A tryptophan on one of the target's helices is the most distinctive residue of this site, which stretches from that helix onto a neighbouring sheet and loop. The target is a BLUF domain-containing protein from Alphaproteobacteria, possibly just one domain of it, and the binder is an 83-residue helical minibinder. All structures here are models, and each verdict on binding is predicted from a computed interface score, not measured.

Target: MPRAGGRGESMHRICYMSRAALSGEVDLDGILTVSRLRNGTDGITGLLLADGTRYLQALEGEADAVRACYARIAQDDRHCDIVTVADEAIAQRQFGTWSMDYRDPGLVSRDDYKAQTSLNVAGVTDMWLRAMFVGFAVLSR

Starting binder: DKKKIKRLKKQYKELMPQLRELFDAIAEVEEAVAESGDPDYEYKLEELAEIAFFFLDALMDLKREIKKAEKKEKKKKKKKKKK

At the outset, the binder's first helix lays Arg20 and Phe23 against that tryptophan, Trp128. On its second helix, Met60 lies across target Met17, Ser18, Arg19, Asp81 and Val83, while Asp57 and Asp61 form salt bridges with target Arg19. Each step makes its swaps in the current lead, the best binder so far, and is compared with it.

Step 1 combines Ala27Lys, Phe53Trp and Met60Ser, and predicted binding is weaker. The pose shifts. Trp53 covers much more than Phe53 did, adding target Met17, Arg54, Leu56, Met132, Gly135 and Phe136 to Leu139, while Lys27 finds no lasting partner. Ser60 makes hydrogen bonds to target Arg19 and the Asp81 backbone but lets go of Ser18 and Val83. That lost packing may outweigh the gains, and the starting design remains the current lead.

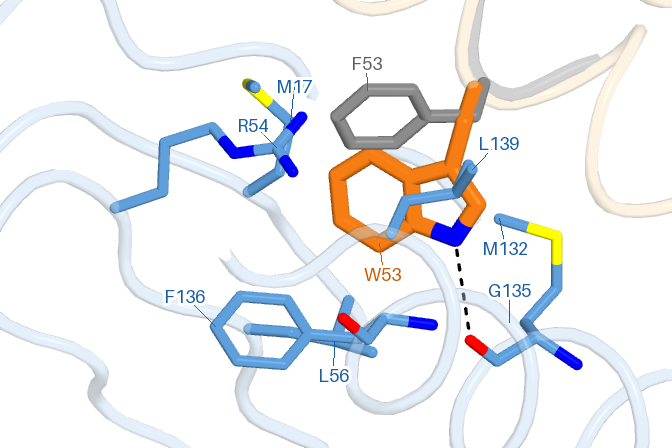
Phe53Trp near target Met17, Met132, Phe136 and Leu139, with the old binder laid onto the new pose, the old side chain gray, the new one orange and target residues blue. These views use one predicted model apiece and draw its polar contacts as dashes; the discussion ignores those that don't recur across predictions.

Step 2 brings Ile26Leu, Leu56Ile and Lys63Gln, a set that is superior by the score. Leu26 settles against target Ala131, which the isoleucine only grazed, and Ile56 keeps the contact with Met17. Gln63 retains the hydrogen bond to the target's Ile82 backbone, though it does not rest on Asp81 as the lysine did. A closer fit at Ala131 is a plausible reason, but no swap is isolated. All three go into the current lead.

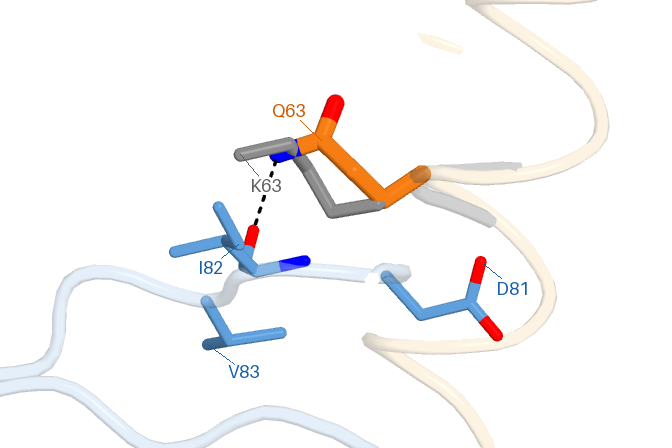
Lys63Gln beside target Asp81, Ile82 and Val83.

Step 3 tries Asp24Glu, Ala27Gly and Glu46Ser, with essentially no change in the score. The longer Glu24 reaches target Trp128, while the shortened side chains at 27 and 46 loosen their hold on Met127 and Val138. The salt bridge to target Arg130 passes from binder Glu30 to Glu31. Gains and losses seem to cancel, and the swaps are not kept.

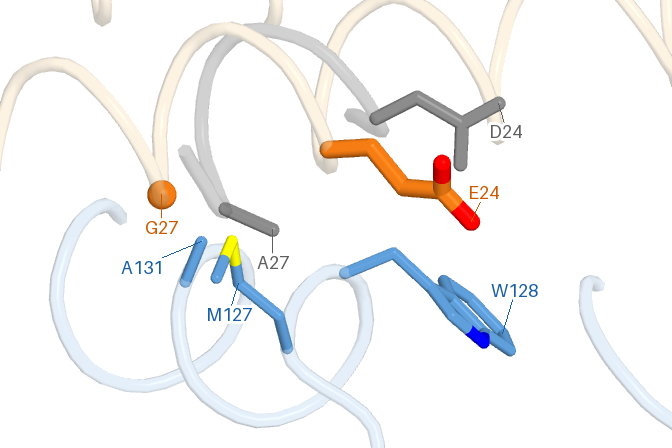
Ala27Gly and Asp24Glu with target Met127, Trp128 and Ala131.

With Glu30Gln, Met60Glu and Arg64Lys in step 4, predicted binding is far weaker. Glu60 forms salt bridges with target Arg19 and Arg54 but loses Met17 and Ser18. Gln30 gives up the bridge to Arg130, and Lys64 the one to Asp81. A carboxylate is costly to strip of water, so it may be a poor substitute for methionine even with arginines nearby, although the two lost bridges could share the blame.

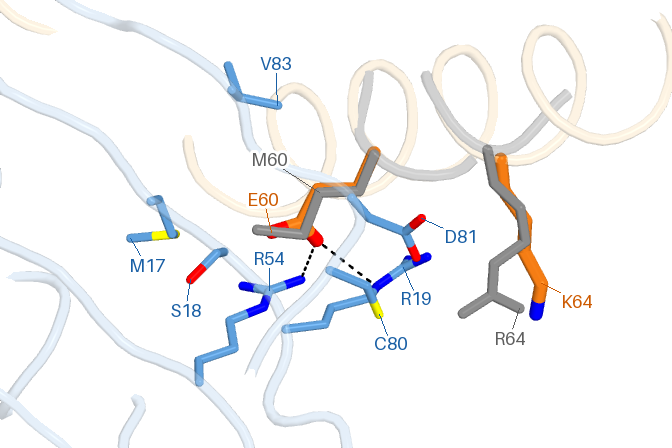
Met60Glu and Arg64Lys among target Met17, Arg19, Arg54, Asp81 and Val83.

Step 5, Asp24Leu with Leu26Phe and Asp57Glu, comes out level by the score. Leu24 rests on target Trp128, Phe26 extends from Ala131 to Val134 and Gly135, and Glu57 preserves the bridges to Arg19 and Arg54. The contacts do not explain why the added packing earns nothing. The current lead stays.

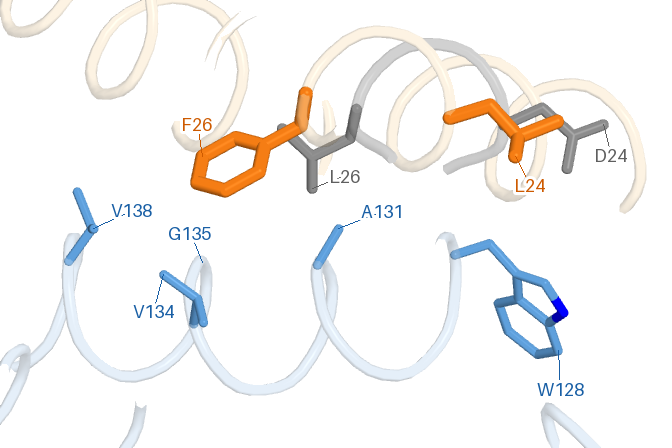
Leu26Phe and Asp24Leu along target Trp128, Ala131, Val134 and Gly135.

Step 6 pairs Arg20Gln with Leu59Phe and is inferior by the score. Arg20 donated a hydrogen bond to the target's Val85 backbone and leaned on Trp128, whereas the shorter glutamine only brushes them. Phe59 meets target Val83 just as the leucine did, so the visible loss is at position 20.

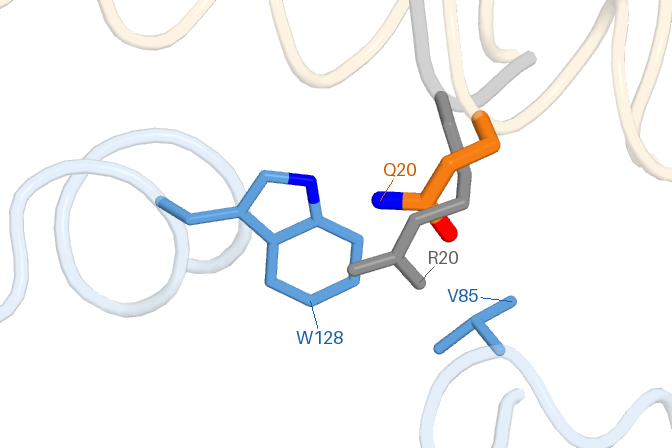
Arg20Gln next to target Val85 and Trp128.

In step 7, Met16Ser, Leu26Val and Met60Lys make predicted binding much weaker. Position 16 is marginal before and after, and Val26 still touches target Ala131. Lys60 keeps Asp81 and Val83 but leaves Met17, Ser18 and Arg19, and binder Asp57 and Asp61 both lose their bridges to that arginine. A positive charge so near target Arg19 probably disturbs the whole cluster.

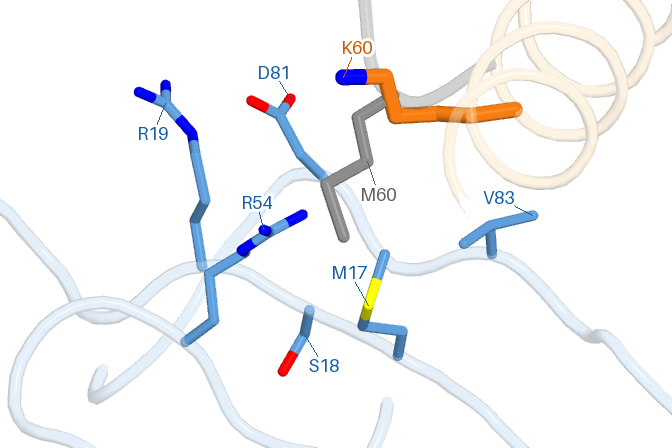
Met60Lys with target Met17, Ser18, Arg19, Asp81 and Val83.

Ile56Asp and Met60Phe make up step 8, which is far inferior by the score. The complex cannot be modelled reliably, so there are no new contacts to read. Both original side chains lay on target Met17. A charge against that nonpolar residue, or a rigid ring in place of a flexible methionine, could each be responsible.

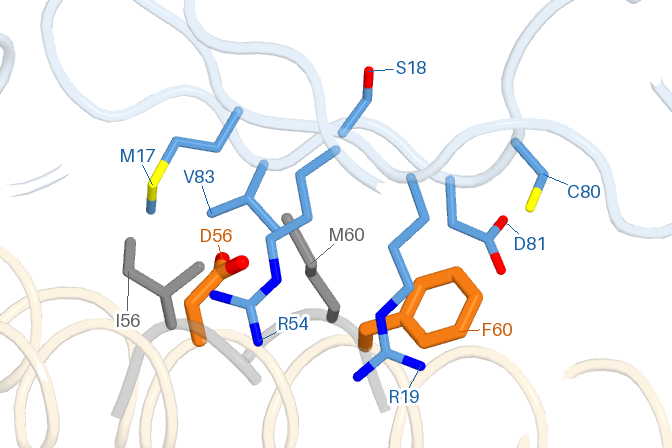
Met60Phe and Ile56Asp with target Met17, Arg19, Asp81 and Val83.

Step 9 introduces Arg20Phe, Phe23Asn and Glu30Gln, and predicted binding weakens. Phe20 touches target Val85 but cannot donate a hydrogen bond to its backbone, and it leaves Trp128. The small, polar Asn23 keeps Trp128 but loses Met132. Gln30 moves from Arg130 and Val134 to Met127, while binder Glu42 takes over the Arg130 bridge. The thinner cover on the target's nonpolar residues is a likely cost.

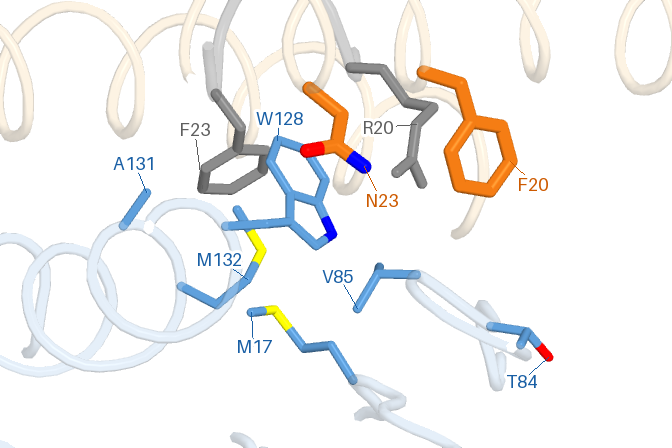
Arg20Phe and Phe23Asn around target Val85, Trp128 and Met132.

For Arg20His and Arg64His in step 10, the score holds steady. His20 reproduces both the hydrogen bond to the target's Val85 backbone and the Trp128 contact, which suggests that these matter more than a full positive charge. His64 trades the salt bridge with target Asp81 for a hydrogen bond and removes a positive charge from beside Arg19. Neither swap is adopted.

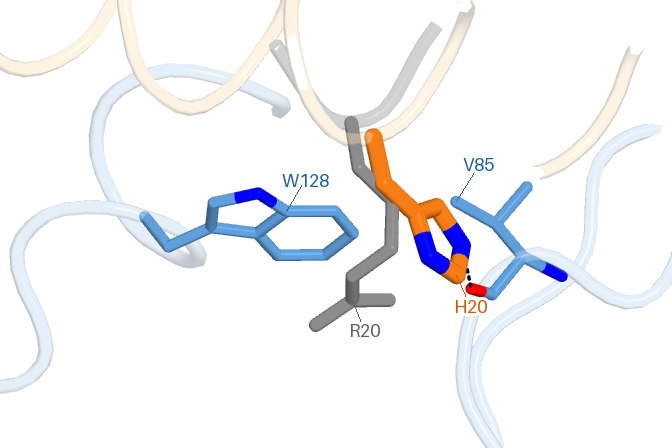
Arg20His by target Val85 and Trp128.

Step 11 tests Glu30Tyr and Ile56Pro, leaving predicted binding about where it was. Tyr30 exchanges the bridge to target Arg130 for packing on Ala131 and keeps Val134. Pro56 stays on Met17 and adds Met132, while binder Asp57 loses its bridge to Arg19. Proline usually strains a helix, so I would treat this tolerance cautiously. The current lead is unchanged.

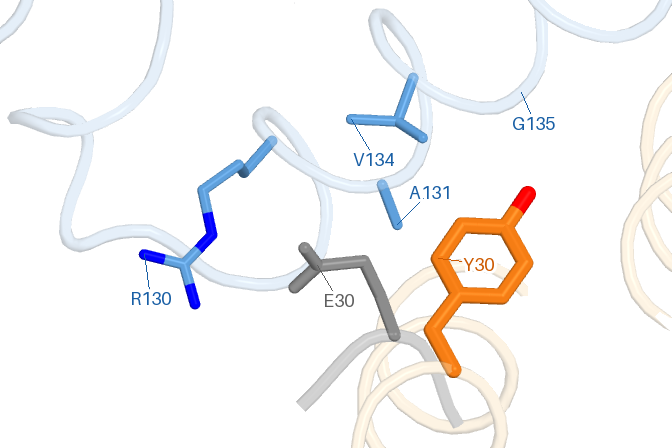
Glu30Tyr against target Arg130, Ala131 and Val134.

Step 12 reverses two charges with Glu30Arg and Glu46Arg, and the score hardly moves. Arg30 sits near the like-charged target Arg130 and touches Ala131, while Arg46 drifts off Val138. Neither glutamate appears essential, perhaps because water screens charges at this edge. These swaps are also set aside.

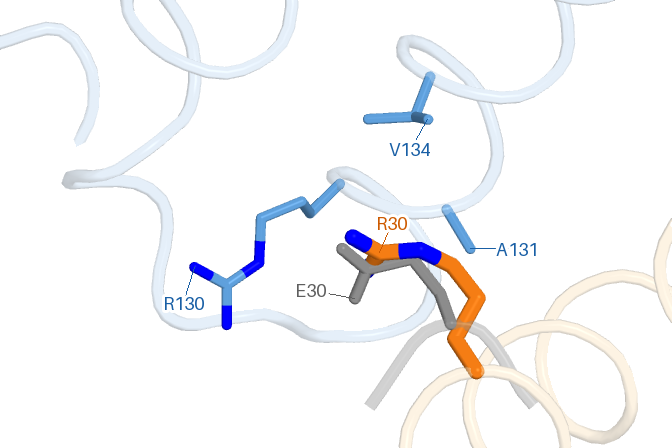
Glu30Arg near target Arg130, Ala131 and Val134.

Tyr12Val and Met60Tyr follow in step 13, where predicted binding is far weaker. No trustworthy pose emerges. Both original residues touched target Val83, so the smaller valine may withdraw support just as a bulky ring crowds the methionine's space. Their effects cannot be separated.

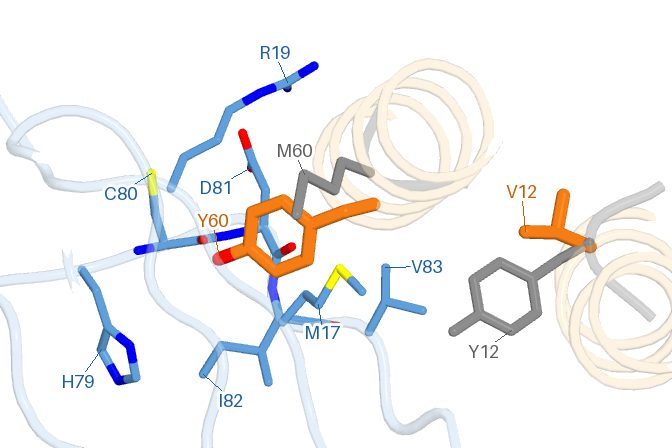
Met60Tyr and Tyr12Val, with the variant laid onto the earlier design's pose, by target Met17, Arg19, Asp81 and Val83.

Step 14 combines Phe23Leu and Leu45Phe, and predicted binding is stronger. Leu23 keeps target Trp128 and Met132 and adds Val85, and binder Ala27 now meets Trp128. Leu45 only skimmed the target helix, but Phe45 lies on Ala131, Val134 and Gly135, while binder Glu30 leaves Val134. Small residues such as alanine and glycine leave a flat surface that suits a ring. Phe26 reached the same patch in step 5 without a net gain, however, so the approach from position 45 or the fit of Leu23 may matter. Both swaps join the current lead.

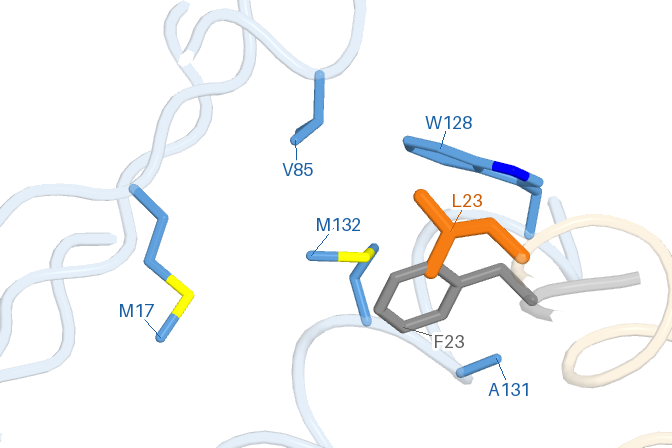
Phe23Leu among target Met17, Val85, Trp128 and Met132.

Step 15, with Ala34Ile and Arg64His, is a tie by the score. Ile34 reaches target Met127 and Arg130, which alanine scarcely did. His64 still touches Asp81, losing both that salt bridge and the repulsion from target Arg19. The effects may be small or offsetting, and the current lead stands.

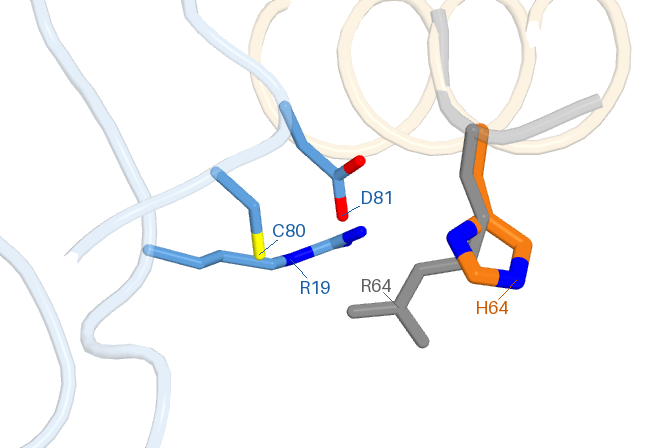
Arg64His beside target Arg19, Cys80 and Asp81.

Step 16 applies Ala27Lys and Glu30Asp, and the result is far inferior by the score. Lys27 touches target Met127 as well as Trp128, and Asp30 keeps the Arg130 bridge and the Ala131 contact, so the contacts offer no clear explanation. Lysine may be too long or too charged for the alanine's spot, which would also fit step 1, and aspartate is a poorer helix former than glutamate.

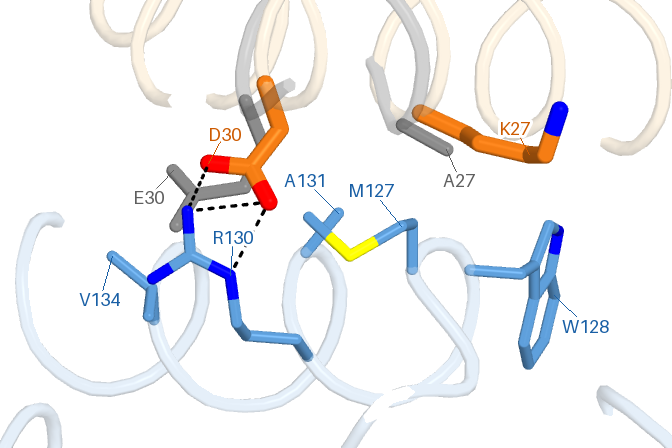
Glu30Asp and Ala27Lys facing target Met127, Trp128, Arg130 and Ala131.

The best design overall is the one from step 14, carrying Phe23Leu, Ile26Leu, Leu45Phe, Leu56Ile and Lys63Gln. It is far superior to the start by the score, and its interface is modelled with confidence.

Final binder: DKKKIKRLKKQYKELMPQLRELLDALAEVEEAVAESGDPDYEYKFEELAEIAFFFIDALMDLQREIKKAEKKEKKKKKKKKKK

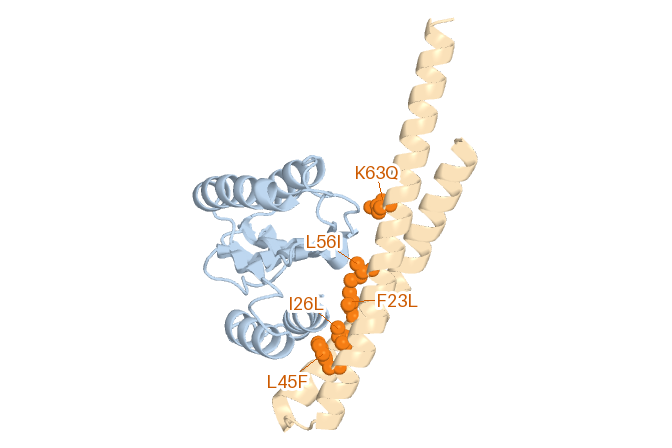
The whole final complex, with the target pale blue, the binder pale orange and the side chains that differ from the start as orange spheres.

On the target's helical side, the predictions favor close nonpolar packing: binder Leu23 against Val85, Trp128 and Met132, Leu26 on Ala131, Phe45 over Ala131, Val134 and Gly135, and Phe53 between Met17 and Leu139. A small residue suits position 27. On the sheet and loop side, they favor a flexible, uncharged Met60 flanked by aliphatic residues at 56 and 59, with acids at 57 and 61 facing target Arg19 and Gln63 bonding to the Ile82 backbone. Position 20 does best with a donor such as histidine or arginine, the latter pairing with target Glu88 in the final model. Positions 24, 46 and 64 look more forgiving, as does 30 in several combinations.

The main thing the predictions argue against is replacing Met60, since every variant that does so is inferior, whether the substitute is small, charged or aromatic. Lysine at 27, a polar residue at 23 and a charge at 56 also look risky. All of these were tested alongside other swaps, so they are patterns across designs rather than isolated effects.